Scientist: How does a binder grip a site that mixes small side chains, a few nonpolar ones, charged groups and exposed backbone? The target is a bacterial DUF2442 domain-containing protein, and the binder is a nanobody, both numbered sequentially rather than by an antibody scheme.

Target: MLQPKVTAVKPLPDYKLLLDFETGEKKIFDVGPYIQGDWYGKLRDISVFHTVHIAGHTVAWADGQDIAPHELYDDSVPAS

Starting nanobody: QVQLQESGGGLVQAGGSLRLSCAASGSLANFLALGWYRQAPGKQRELVAAILSNGRLLYANSVKGRFTISRDNAANTVYLQMNSLKPEDTAVYYCNVILPLRPYVALAYWGQGTQVTVSS

In silico complex, binder last:
């Protein structure tokens, strides 16, 4: 199933992301559960976390980590 | 729009050195990350070195101690000094910047790449 495309990303405190989707939805994604191991653990460094940017249908960081598009949309929760 | 142009690639013997340059046309103000990636034949593109917005430097483990990233703000140019080169450093090297197009819409911008070939 093709998920809505993310159109904006704002890093928030506590390793959360505020996401805008092409549907007009605003959602909050918690990156915290991903931040373990050698690869994703690099995101614990807040200076790396703040490199988050739009990458196709998802977000990515400067080191090259990304989030599966379906996880980004399906596991995020509506922002207020 | 920013455009990036790499230079300084070429053929070099193992143990040698090269200095790559990346000239930016357009403002790099508010960059989130600025640096170099490489892609060897049959491999995925990988981060080599980056300068983050707070000045922190990142290096791939395979290049630590051999490569140095630096920036000349006046020349709007990023450099990669590559010392003690090995055949496994052979790749196309790309300049990259992560830059906000507008608030919270940050994108990656890439140069065309420059070939580095290290012979034994």
């Amino acid at each position: 199933m093709l998920q809505p495309k993310v159109t904006a990303v704002k890093p928030l405190p506590d390793y959360k992301l505020l996401l805008d989707f092409e549907t007009g939805e605003k959602k909050i994604f918690d990156v915290g559960p991903y931040i373990q191991g050698d690869w994703y653990g690099k995101l614990r460094d807040i200076s790396v976390f703040h490199t988050v940017h739009i990458a196709g249908h998802t977000v990515a960081w400067a080191d090259g980590q990304d989030i599966a598009p379906h996880e980004l949309y399906d596991d995020s929760v509506p922002a207020s | 729009q920013v455009q990036l142009q790499e230079s300084g690639g070429g053929l070099v013997q193992a143990g040698g050195s090269l200095r790559l340059s990346c000239a930016a046309s357009g403002s790099l103000a508010n960059f989130l990350a600025l640096g170099w990636y490489r892609q060897a034949p049959g491999k995925q593109r990988e981060l080599v070195a980056a300068i983050l917005s707070n000045g922190r430097l990142l290096y791939a483990n395979s290049v630590k101690g051999r490569f140095t990233i630096s920036r000349d703000n006046a020349a709007n140019t990023v450099y990669l000094q590559m010392n003690s080169l090995k055949p496994e450093d052979t790749a196309v090297y790309y300049c990259n910047v992560i830059l906000p197009l507008r608030p919270y819409v940050a994108l990656a911008y890439w140069g065309q790449g420059t070939q580095v070939t290290v012979s034994s």

Colleague: The structures and binding outcomes here are all computed, and none has been measured. In the starting model, the binder's CDR3 forms backbone hydrogen bonds with target strands, from Tyr104 to Val9 and from Ala106 to Ile54. Binder Leu32, Leu52 and Leu58 meet a helical patch, while binder Tyr37, Leu47 and Arg56 reach target loops.

Scientist: Is binding preserved, improved or reduced following L58Q/Y104L?

Colleague: Greatly reduced, in the prediction. Binder Leu58 rests on target Val48, and binder Tyr104 lies against target Lys10. With the first made polar and the second stripped of its ring, the candidate has no reliable binding pose. Either mutation could be responsible.

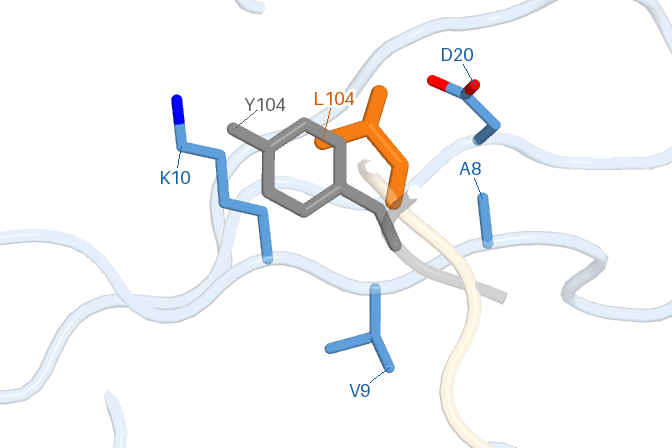
Y104L near target Ala8, Val9, Lys10 and Asp20, with the old side chain gray, the new one orange and target residues blue. Throughout, dashed lines are the polar contacts of just the one model drawn; some don't hold up in repeat predictions, and the text doesn't count them.

Scientist: Is L52Y a neutral change as far as binding goes?

Colleague: No, it's predicted to be detrimental. In CDR2, Leu52 touches target Ser47. Tyrosine also reaches target Val48 and Thr51 and hydrogen-bonds to Asp63, while binder Leu58 loses contact with Val48. The added contacts bring no gain, and it isn't clear why.

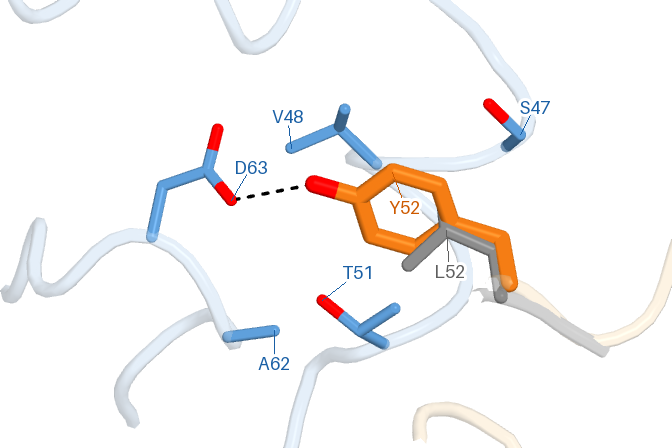
L52Y beside target Ser47, Val48, Thr51 and Asp63.

Scientist: Tighter or looser binding after L52S?

Colleague: Much looser, as modelled, with no dependable placement on the target. Serine is probably too small and polar to replace leucine's packing against target Ser47.

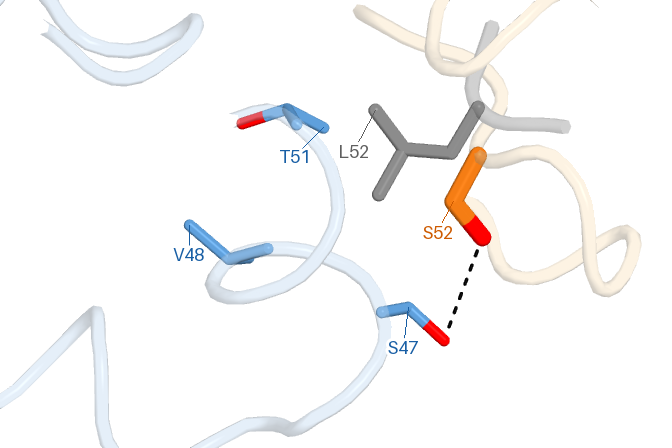
L52S beside target Ser47, Val48 and Thr51.

Scientist: Does L32I/Y104D represent an improvement in binding?

Colleague: No, a predicted regression. In CDR1, Ile32 touches target Thr51 as leucine does. Binder Asp104 keeps the backbone bond to target Val9 and the contact with Lys10, but brings a negative charge close to target Asp20. Repulsion is plausible, though this candidate doesn't separate the mutations.

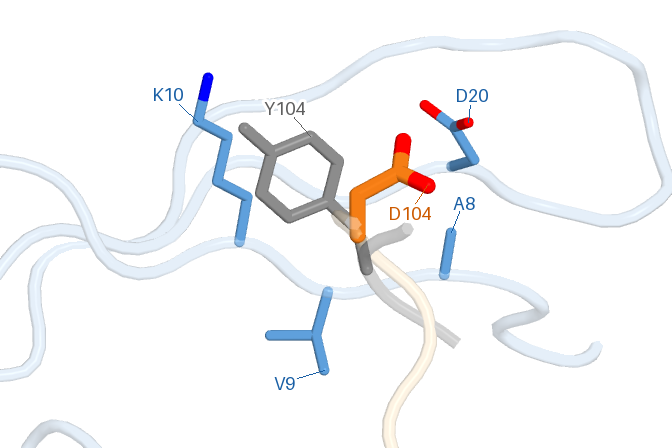
Y104D near target Val9, Lys10 and Asp20.

Scientist: Predict the consequence of L58V for target engagement.

Colleague: Probably far weaker engagement. In CDR2, Val58 loses leucine's contact with target Val48 and only grazes Asp63. Both side chains are nonpolar, so shorter reach or different branching may be the cause. The starting design remains the baseline.

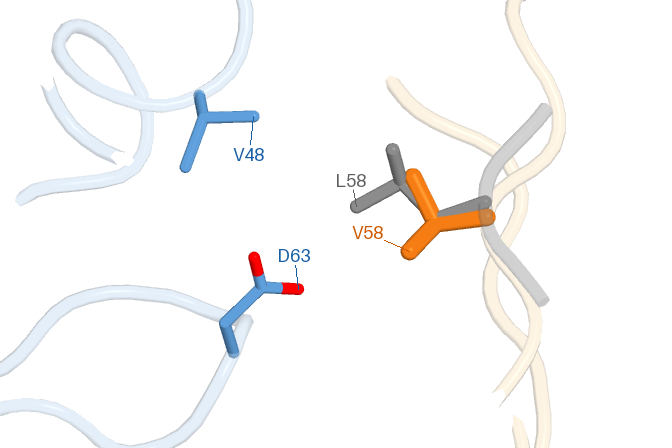
L58V with target Val48 and Asp63.

Scientist: What's the binding outcome of L52Y/L107Y?

Colleague: A predicted improvement, and both mutations enter the baseline. Binder Tyr52 extends from target Ser47 to Val48 and Thr51, and binder Leu58 again leaves Val48. In CDR3, Tyr107 retains leucine's contact with target Ile54, and neighbouring Ala108 gains one with target His53. Since L52Y alone fares worse, L107Y makes the difference in this background, perhaps because its broad ring seats the loop better against the strand. Whether it needs Tyr52 is unknown.

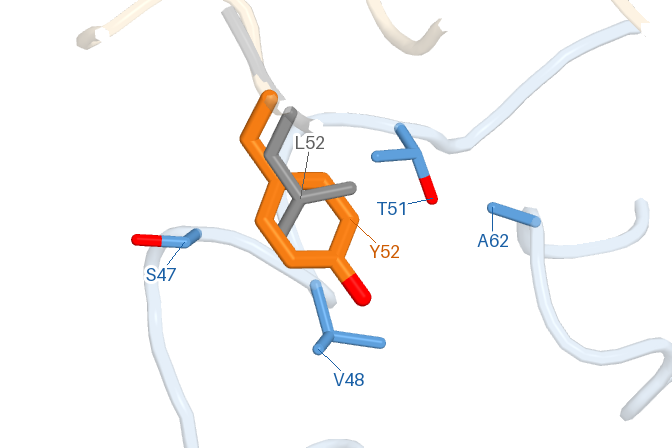
L52Y with target Ser47, Val48, Thr51 and Ala62.

Scientist: Does Y52Q preserve, improve or reduce binding?

Colleague: It sharply reduces predicted binding. Binder Tyr52 covers target Ser47, Val48 and Thr51, whereas the glutamine candidate finds no convincing pose. Together with the serine result, this suggests that the helical patch favors a substantial nonpolar surface here.

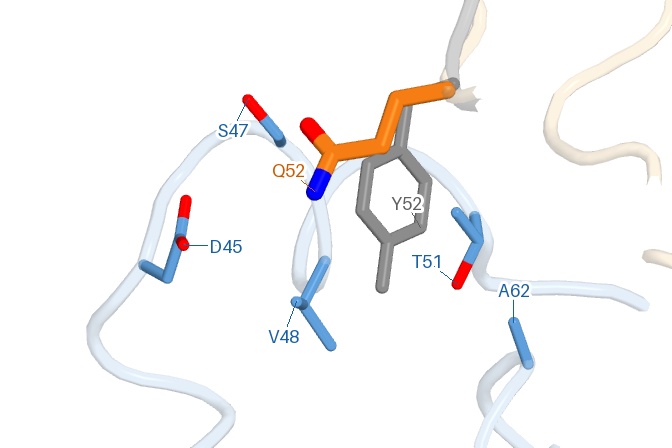
Y52Q laid onto the earlier design's pose, near target Ser47, Val48 and Thr51.

Scientist: Is A106R/A108L neutral for binding?

Colleague: No, it's computed to be highly detrimental, and the binding geometry becomes uncertain. Both CDR3 alanines sit against target His53, and Ala106 also makes the backbone bond to target Ile54. Larger side chains may prevent that close approach, but I can't assign the loss to either one.

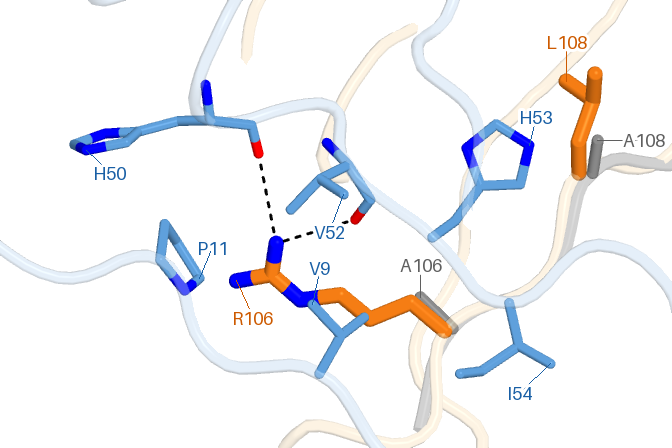
A106R/A108L near target Val52, His53 and Ile54.

Scientist: Tighter or looser after I98W?

Colleague: Far looser, by prediction. Ile98 in CDR3 fits against target His53 and Ala62. Tryptophan's rigid double ring may be too bulky for that space, though there is no trustworthy pose to confirm a clash.

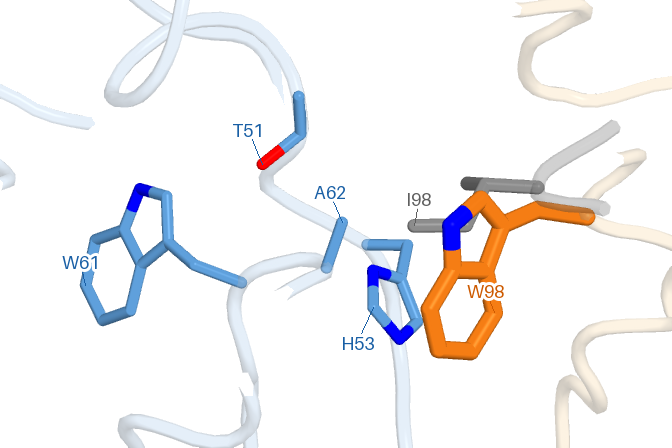
I98W among target Thr51, His53, Trp61 and Ala62.

Scientist: Is the V105A/Y107R candidate an improvement?

Colleague: No, a large predicted regression, with no well-defined complex. In the baseline, binder Val105 touches target Ala8 and binder Tyr107 touches target Ile54. Trimming one and putting a charge on the other could each weaken CDR3's nonpolar packing.

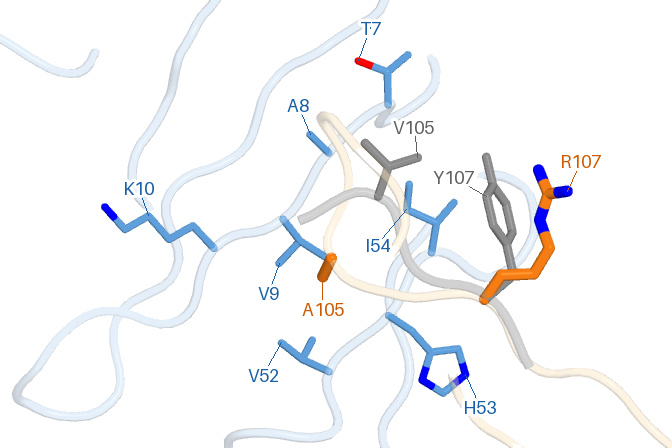
V105A/Y107R laid onto the earlier design's pose, near target Ala8, Val9, His53 and Ile54.

Scientist: What do you predict for target engagement with I98A?

Colleague: Probably much weaker engagement, and the nanobody can't be placed reliably. Alanine's methyl group likely leaves a gap where isoleucine meets target His53 and Ala62. With tryptophan also disfavored, binder position 98 seems to need a particular size and shape.

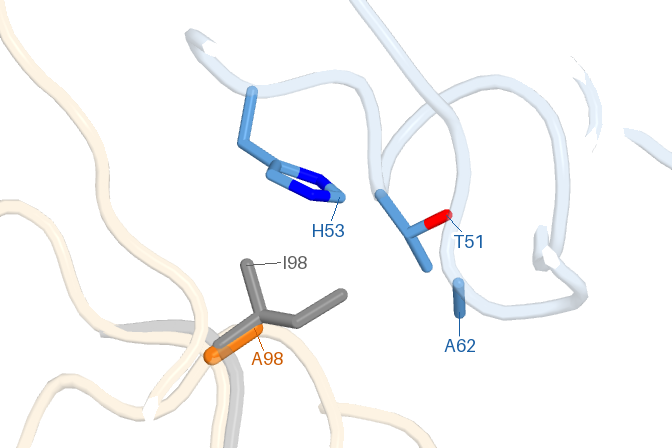
I98A laid onto the earlier design's pose, with target Thr51, His53 and Ala62.

Scientist: What's the binding outcome of A33S/I98W?

Colleague: A large computed reduction, without a credible pose. Serine adds a hydroxyl where Ala33 in CDR1 touches target Thr51, and tryptophan again adds bulk by target His53 and Ala62. I98W is damaging alone, so we learn only that A33S doesn't rescue it.

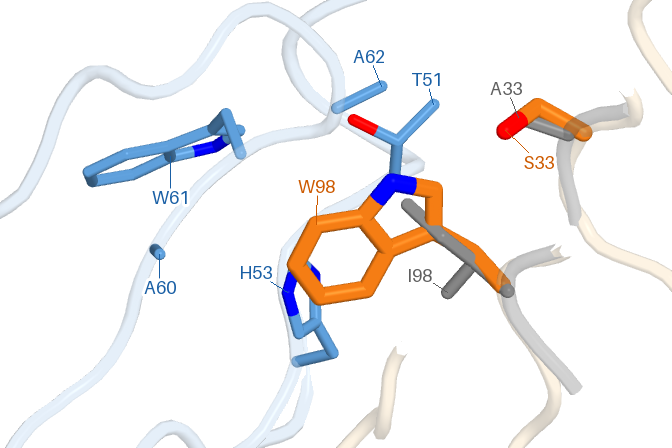
A33S/I98W laid onto the earlier design's pose, near target Thr51, His53, Trp61 and Ala62.

Scientist: Is binding preserved, improved or reduced following P100E?

Colleague: Improved, in the prediction, so Glu100 joins Tyr52 and Tyr107 in the baseline. Neither proline nor glutamate at this CDR3 position touches the target consistently, so contacts don't explain the gain. Removing proline's backbone constraint might let the loop settle differently, but that is conjecture.

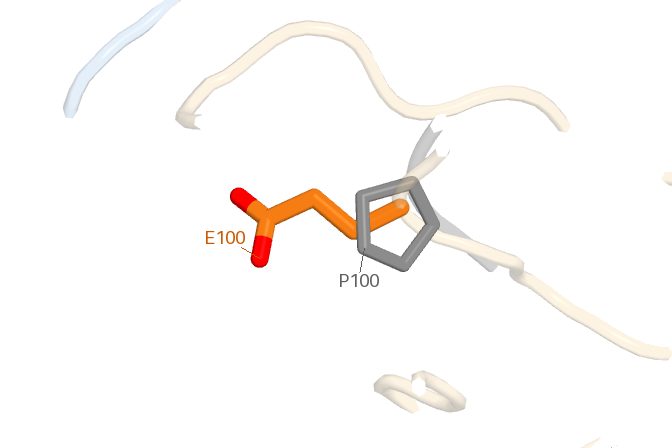
P100E, with no target residue close enough to be drawn.

Scientist: Is L32M/I98E a neutral change?

Colleague: No, it's expected to be severely detrimental, and no clear binding arrangement emerges. Methionine replaces the binder leucine on target Thr51, while glutamate puts a charge where isoleucine meets target His53 and Ala62. Burying a carboxylate is costly and position 98 is already sensitive, so I suspect I98E, without being able to clear L32M.

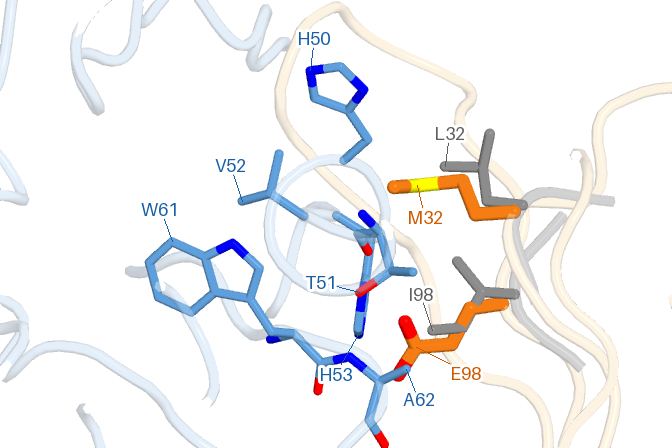
L32M/I98E laid onto the earlier design's pose, near target Thr51, His53 and Ala62.

Scientist: Tighter or looser binding after Y107E?

Colleague: Much looser, as computed, and the pose is unresolved. Binder Tyr107 lies on target Ile54, whose hydrocarbon side chain offers a charge nothing in return for lost water. That mismatch could explain this result, and it also fits the candidate carrying Arg107.

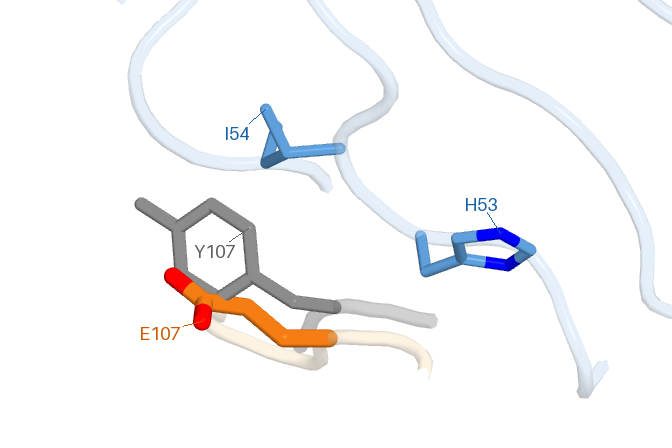
Y107E beside target His53 and Ile54.

Scientist: Does L32I represent an improvement in binding?

Colleague: Yes, a predicted improvement, and it is carried forward. Binder Ile32 keeps leucine's contact with target Thr51, while binder Asn54 loses a hydrogen bond to target Ser47. Those contacts don't account for the gain, though branching nearer the backbone may fit better. The result points to Y104D as the liability in L32I/Y104D, with the caution that the backgrounds differ.

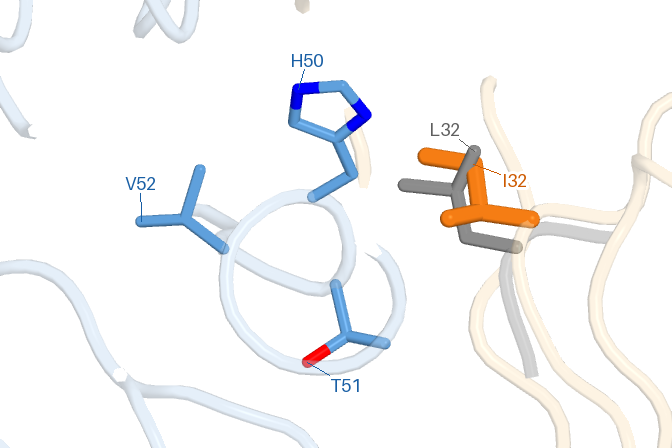
L32I beside target His50, Thr51 and Val52.

Scientist: Which design comes out best overall?

Colleague: The one carrying L32I/L52Y/P100E/L107Y. It has a confidently modelled interface and is predicted to bind far better than the starting nanobody.

Its sequence is: QVQLQESGGGLVQAGGSLRLSCAASGSLANFIALGWYRQAPGKQRELVAAIYSNGRLLYANSVKGRFTISRDNAANTVYLQMNSLKPEDTAVYYCNVILELRPYVAYAYWGQGTQVTVSS

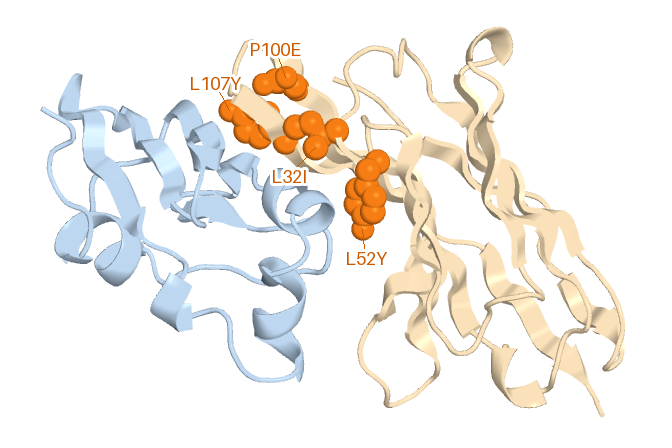
The whole final complex, with the target pale blue, the binder pale orange and side chains that differ from the start as orange spheres.

Scientist: So what does this target want from a binder?

Colleague: The predictions favor closely fitted packing around backbone hydrogen bonds. Along the strands, binder Tyr104 and Ala106 bond to the backbone of target Val9 and Ile54. The favored binder side chains there are tyrosines at 104 and 107, against target Lys10 and Ile54, small alanines at 106 and 108, against His53, and a medium-sized isoleucine at 98, against His53 and Ala62.

On the helical patch, they favor branched Ile32 against target Thr51 and, when paired with Tyr107, aromatic Tyr52 across target Ser47 and Thr51. Leucine is preferred to valine at binder position 58, at least in the starting background, and glutamate to proline at 100, despite having no steady contact. Binder Arg56 forms a salt bridge with target Asp45, Tyr37 hydrogen-bonds to target Ala62 and Asp63, and Leu47 touches Asp63, but no candidate tests these positions.

The predictions argue against small or flexible polar residues at binder position 52, much larger or smaller ones at 98, a charge at 107, and enlarging 106 and 108 together. Acidic residues at 98 and 104 also look unfavorable, though that evidence comes only from paired mutations.